# Side-chain swaps in a minibinder against a chagasin-domain protein

The target is a proteinase inhibitor I42 chagasin domain-containing protein from Pseudonocardiaceae, or one domain of it: MFVQLAQSDAGAATELRVGDTVELRLPETPTTGYRWRWRLPEGVRLVADEHIAPFSAEEDHPQGGREASGAGPPGMGGVRRLALEITGAGRHLLEADLARPWEGEPRRSLSFVLTTVRDYAK

The starting design is a 91-residue minibinder: SYAAALAALNRMQAGFRQTQRMLRQAIRKRKRAKRAYKNGPGSQRPRLAMIIKVEEIHMQQARDMLAELKGLIAKQKVRVAEERKRDPDAQ

Two binder helices face a site made mostly of loops. The target offers a short helical stretch from Pro30 to Thr32, Arg35 on a strand, and loops carrying Phe55, Pro74 to Gly77, and Arg100 to Glu103.

All structures and outcomes here are computed predictions about the interface, not measurements. Each mutant is compared with its parent, the best design so far, and every swap is in the binder.

## p.Met22Leu

With p.Met22Leu, predicted binding comes out stronger than for the parent. On helix 1, both side chains rest against target Pro30 and Thr31. Leucine is less flexible, so it may cover this patch with less loss of freedom. The swap is kept.

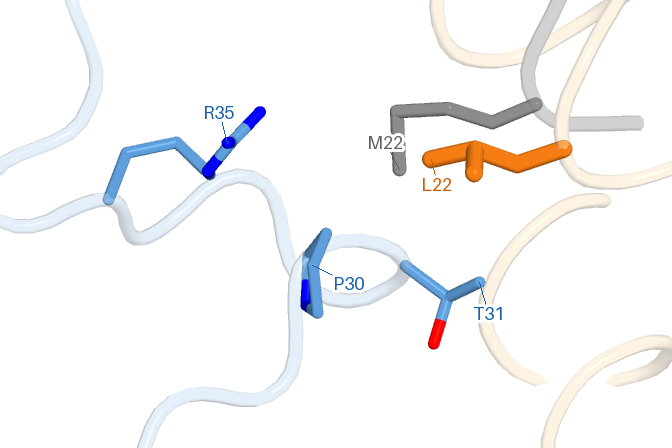
The p.Met22Leu swap, with the old side chain gray, the new one orange, and target Pro30, Thr31 and Arg35 blue. In every panel, a dashed line is a polar contact in that particular model; the description keeps to bonds found in a majority of the models.

## p.Leu22Glu

The p.Leu22Glu swap is a large predicted setback. The mutant cannot be placed reliably on the target, so its contacts are unknown. A charge is probably costly where leucine covered target Pro30 and Thr31. Leu22 stays.

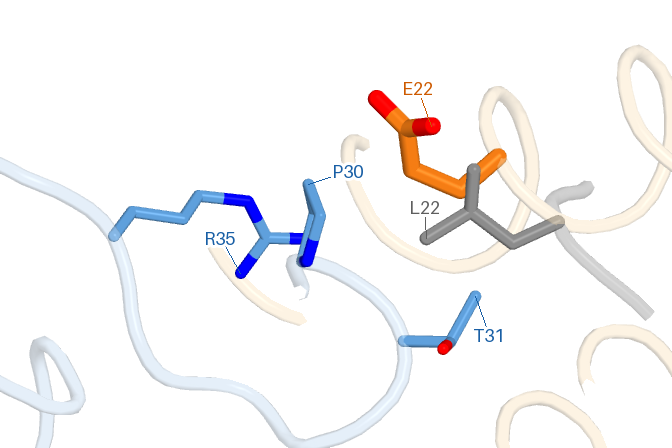
The p.Leu22Glu swap beside target Pro30, Thr31 and Arg35.

## p.Glu68Asp

The modelled effect of p.Glu68Asp is strongly detrimental. On helix 2, Glu68 forms a salt bridge with target Arg100, despite the like charge of target Glu103 nearby. Aspartate is one carbon shorter and may not reach, although the mutant's structure is too uncertain to confirm this. Glu68 stays.

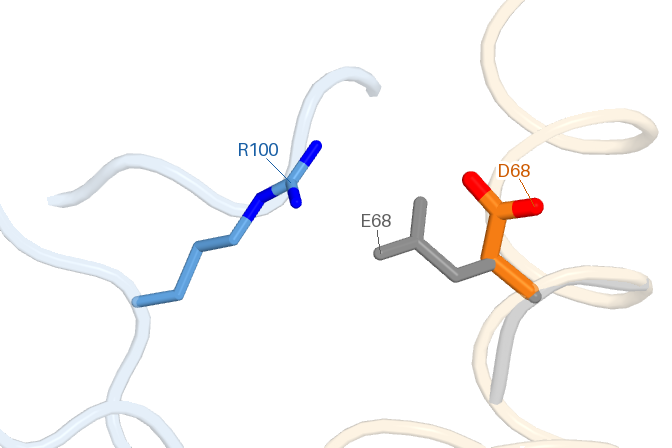
The p.Glu68Asp mutant laid onto the parent's pose, with target Arg100.

## p.Val54Phe and p.His58Met

If p.Val54Phe and p.His58Met are applied, binding is expected to go down. On helix 2, Phe54 keeps valine's contacts with target Phe55 and Met76 and adds target Pro54 and Gly77. Met58 touches target Thr31, as histidine did, plus Thr29 and Met76. The broader contact does not explain the decline, and neither swap can be blamed alone. Both are dropped.

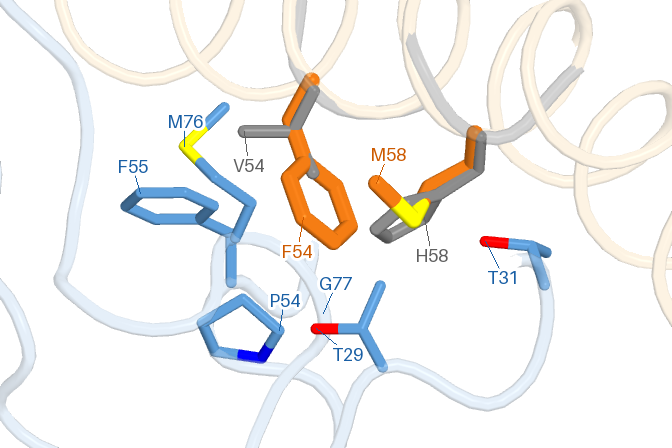
The p.Val54Phe and p.His58Met swaps, with the parent laid onto the new pose, among target Thr29, Thr31, Pro54, Phe55, Met76 and Gly77.

## p.Leu69Ile

After p.Leu69Ile, computed binding is reduced. Both residues meet target Trp102 from helix 2. Isoleucine branches closer to the backbone, which may suit the helix or the flat indole ring less well. Leu69 stays.

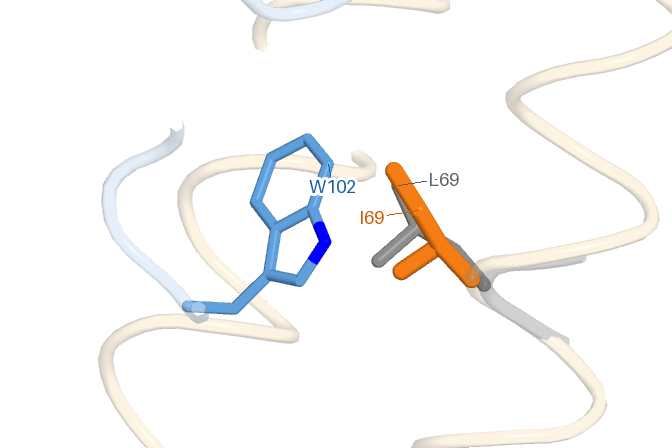
The p.Leu69Ile swap by target Trp102, with the parent laid onto the new pose.

## p.Met50Leu

Swapping in p.Met50Leu is predicted to leave binding about as good as before. Met50 on helix 2 leans on target Phe55, whereas leucine makes no lasting contact, suggesting that this interaction contributes little. The parent is retained.

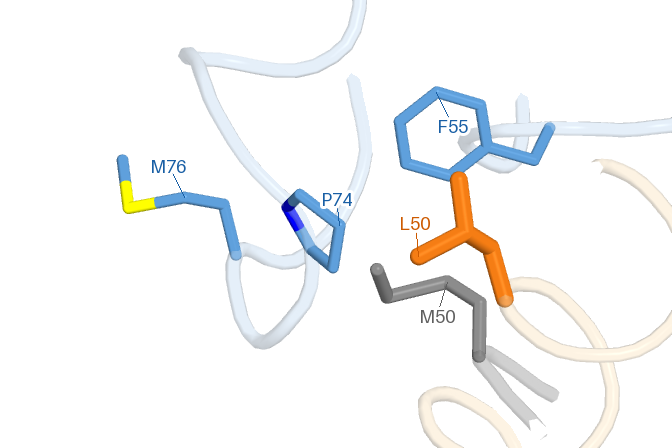
The p.Met50Leu swap with target Phe55, Pro74 and Met76.

## p.Gln18Glu and p.Val54Ser

With p.Gln18Glu and p.Val54Ser, modelled binding comes out stronger. Where valine lay against target Phe55 and Met76, serine meets Phe55 and Pro74 and hydrogen-bonds to the target's Gly75 backbone. A small polar group plausibly suits a loop with accessible backbone.

On helix 1, position 18 only grazes target Arg35 before and after, though glutamate offers an opposite charge. Binder Arg11 also gains contact with target Trp102. The credit cannot be divided, and both swaps go forward.

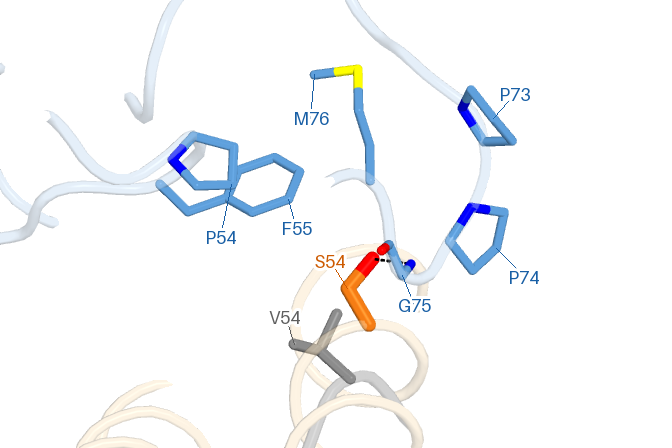
The p.Val54Ser swap among target Pro54, Phe55 and Pro73 to Met76.

## p.Gly15Val

The p.Gly15Val swap is a predicted setback. Gly15 on helix 1 scarcely reaches target Trp102, while valine contacts target Arg35, Pro101 and Trp102. Binder Leu72 now meets that tryptophan and binder Arg11 loses it, and binder Glu68 is no longer close to target Glu103. The added bulk may disturb how the loop sits. Gly15 stays.

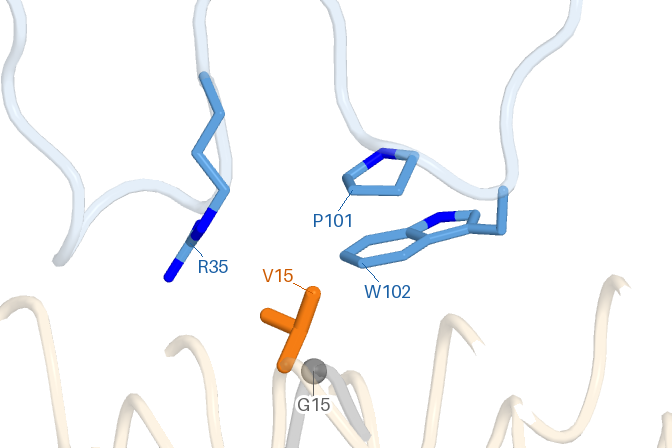
The p.Gly15Val swap with target Arg35, Pro101 and Trp102.

## p.Ser54Lys

The computed effect of p.Ser54Lys is detrimental. Lysine touches target Pro54 and Gly75 but gives up serine's hydrogen bond to Gly75 and its packing with target Phe55 and Pro74. A long charged chain seems to fit here less well than a short hydroxyl-bearing one. Ser54 stays.

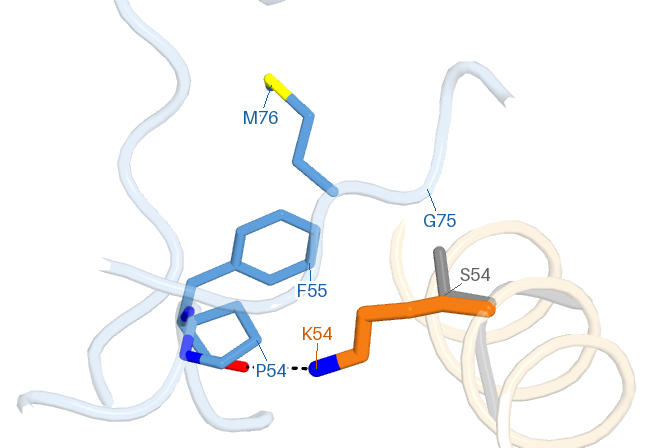
The p.Ser54Lys swap, with the parent laid onto the new pose, near target Pro54, Phe55, Gly75 and Met76.

## p.Arg11Glu

If p.Arg11Glu is applied, binding is expected to stay roughly flat. Arg11 on helix 1 hydrogen-bonds to the backbone of target Pro101 and lies against Trp102. Glutamate loses the bond but packs against both residues, so the sign of the charge appears unimportant. The parent is retained.

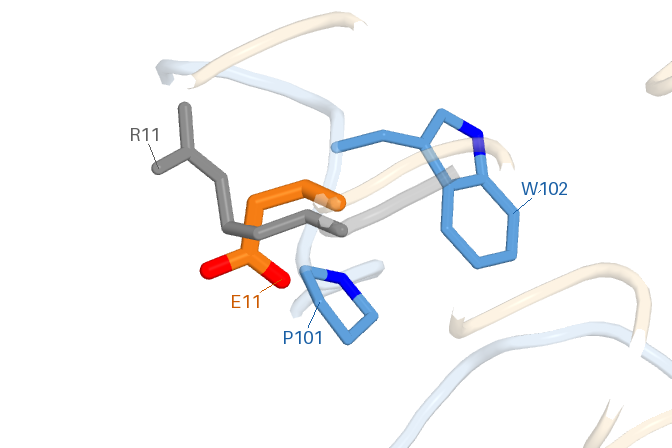
The p.Arg11Glu swap beside target Pro101 and Trp102.

## p.Lys53Val

After p.Lys53Val, predicted binding is essentially unchanged. Either side chain touches target Pro74 from helix 2, suggesting that the proline ring needs only some hydrocarbon beside it. Lys53 stays.

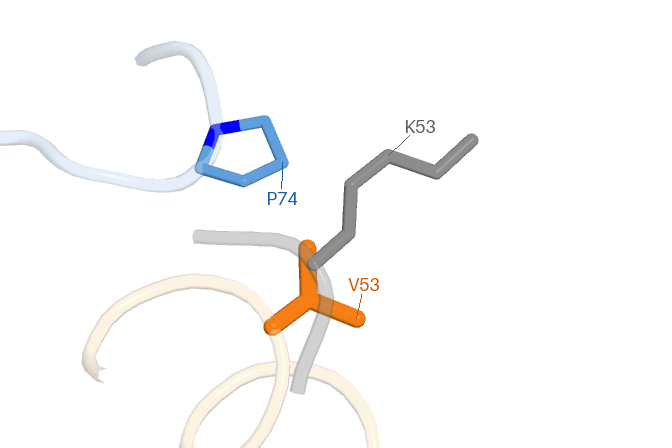
The p.Lys53Val swap beside target Pro74.

## p.Met65Leu

Swapping in p.Met65Leu is predicted to give a stronger binder. Met65 on helix 2 contacts target Thr32, Arg100 and Trp102, and leucine keeps Thr32 and Trp102. Its compact, helix-friendly shape may fit between them more snugly. This mutant becomes the parent.

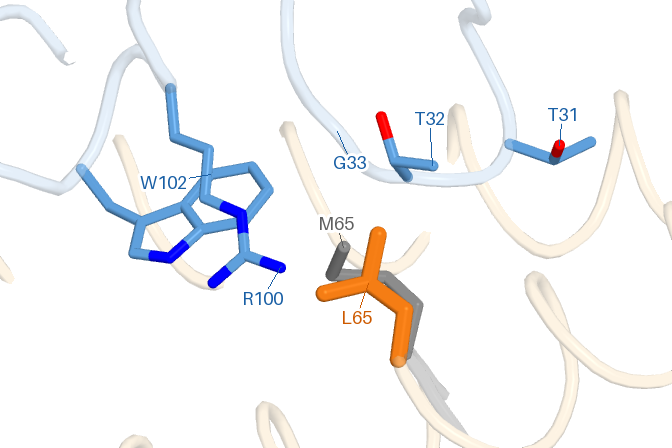
The p.Met65Leu swap among target Thr31, Thr32, Gly33, Arg100 and Trp102.

## p.Leu22Thr and p.His58Thr

With p.Leu22Thr and p.His58Thr, computed binding comes out far weaker. Leu22 covered target Pro30 and Thr31, and His58 hydrogen-bonded to the target backbone at Gly75 and Met76. Both threonines merely brush Thr31, with Thr58 also grazing Gly75.

The binder shifts, its Lys53 and Ile57 leave target Pro74, and its Ser54 loses the bond to Gly75. Threonine is probably too short at one or both positions. Neither swap is kept.

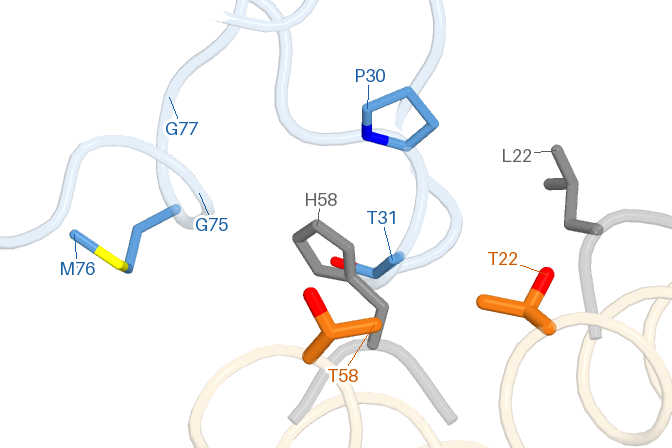
The p.Leu22Thr and p.His58Thr swaps with target Pro30, Thr31 and Gly75 to Gly77.

## p.His58Tyr

The p.His58Tyr swap is predicted to be a neutral change. Tyrosine keeps the backbone hydrogen bond to target Met76, loses the one to Gly75, and spreads across target Thr29, Pro54 and Gly75 to Gly77. Binder Arg21 also comes near the like-charged target Arg35. Gains and losses may cancel, and His58 stays.

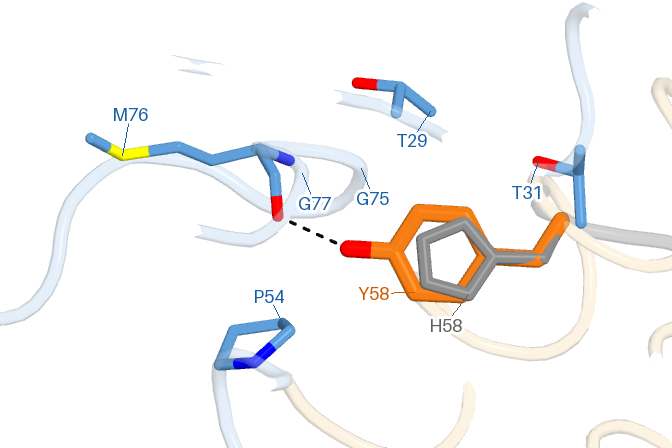
The p.His58Tyr swap among target Thr29, Thr31, Pro54 and Gly75 to Gly77.

## p.Arg11Ile

The modelled effect of p.Arg11Ile is neutral. Isoleucine preserves the packing against target Pro101 and Trp102 without arginine's hydrogen bond. Elsewhere, binder Arg47 gains a salt bridge to target Asp60, with no net benefit apparent. The parent is retained.

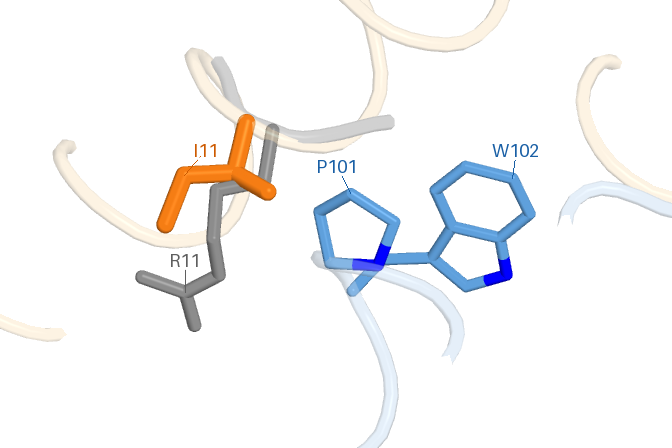
The p.Arg11Ile swap beside target Pro101 and Trp102.

## p.Arg11Val

If p.Arg11Val is applied, binding is expected to stay about level. Even this short side chain reaches target Pro101 and Trp102, and the lost backbone bond again seems dispensable. The swap is not carried forward.

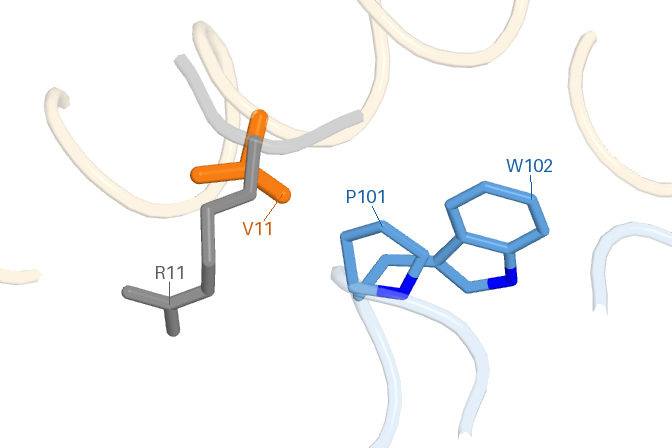
The p.Arg11Val swap beside target Pro101 and Trp102.

## p.Arg47Lys and p.Gln61Phe

After p.Arg47Lys and p.Gln61Phe, predicted binding is sharply reduced. On helix 2, Arg47 only skimmed target Phe55, and lysine finds no stable partner. Gln61 packed against and hydrogen-bonded to target Thr31, whereas phenylalanine cannot make that bond and just grazes target Arg35.

The binder moves, its Lys53 and Ser54 lose target Pro74, and the serine's bond to target Gly75 breaks. Losing Gln61 is the likelier cause, but neither swap is tested alone. Both are dropped.

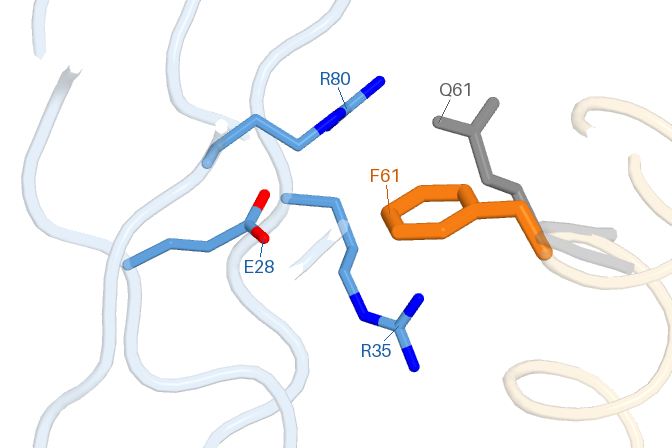
The p.Gln61Phe swap, with the parent laid onto the new pose, near target Glu28, Arg35 and Arg80.

## p.Arg11Gln

Swapping in p.Arg11Gln is predicted to leave a comparable binder. Glutamine also keeps the packing with target Pro101 and Trp102 and loses the hydrogen bond, while binder Arg21 approaches the like charge of target Arg35. Modest packing seems sufficient at position 11. Arg11 stays.

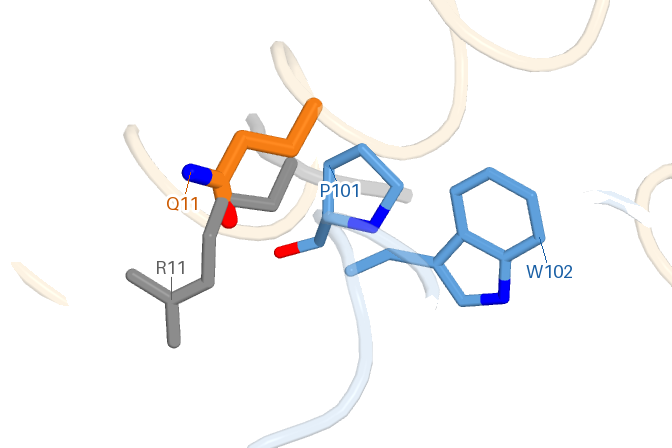
The p.Arg11Gln swap beside target Pro101 and Trp102.

## p.Arg32Tyr and p.Leu69Lys

With p.Arg32Tyr and p.Leu69Lys, modelled binding comes out far weaker. Position 32 on helix 1 has no persistent target contact in parent or mutant. Lys69 still touches target Trp102, but the binder shifts and its Arg11 loses hold of target Pro101 and Trp102. Replacing leucine with a charge beside the indole is a plausible cause, though the pairing leaves it unproven. Neither swap is kept.

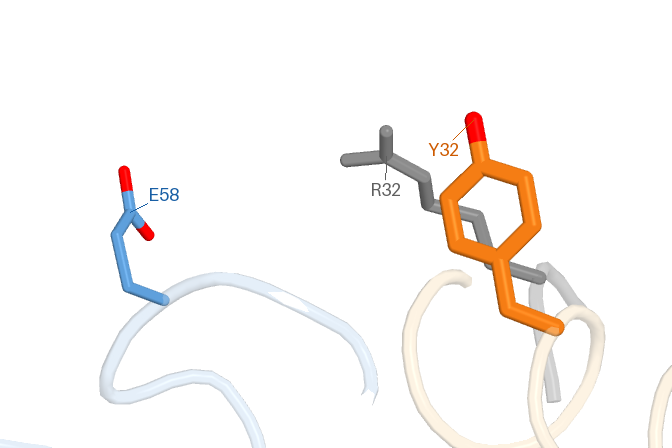
The p.Arg32Tyr swap with target Glu58.

## The resulting design

The best design carries p.Gln18Glu, p.Met22Leu, p.Val54Ser and p.Met65Leu: SYAAALAALNRMQAGFRETQRLLRQAIRKRKRAKRAYKNGPGSQRPRLAMIIKSEEIHMQQARDLLAELKGLIAKQKVRVAEERKRDPDAQ

It is predicted to bind far better than the start, and its interface is modelled with confidence. In this structure, binder Glu18 forms a salt bridge with target Arg35.

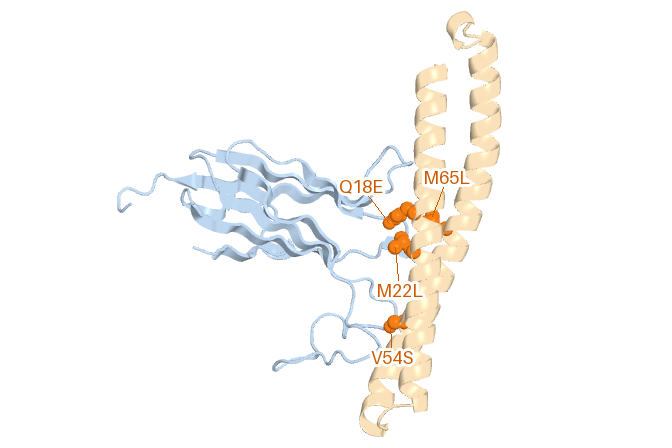
The whole final complex, with the target pale blue, the binder pale orange, and side chains that differ from the start as orange spheres.

## What this target wants

The predictions favor leucine at binder position 22 against target Pro30 and Thr31, at 65 against target Thr32 and Trp102, and at 69 against Trp102. Shape appears to matter, since methionine at 22 or 65 and isoleucine at 69 fare less well.

They also favor polar side chains of suitable reach: binder Glu68 for target Arg100, binder Ser54 for the target's Gly75 backbone, and histidine or tyrosine at binder position 58 for the target's Met76 backbone. Binder Gln61 and Glu18 pair with target Thr31 and Arg35 respectively, though their support comes only from double mutants. Binder positions 11, 50 and 53 tolerate the swaps tried.

On the binder, the predictions argue against a negative charge at 22, a shorter acid at 68, valine's bulk at 15 and lysine at 54. Less certainly, they disfavor threonine at 22 and 58, phenylalanine at 54 or 61, and lysine at 69. Touching more of the target does not by itself improve predicted binding.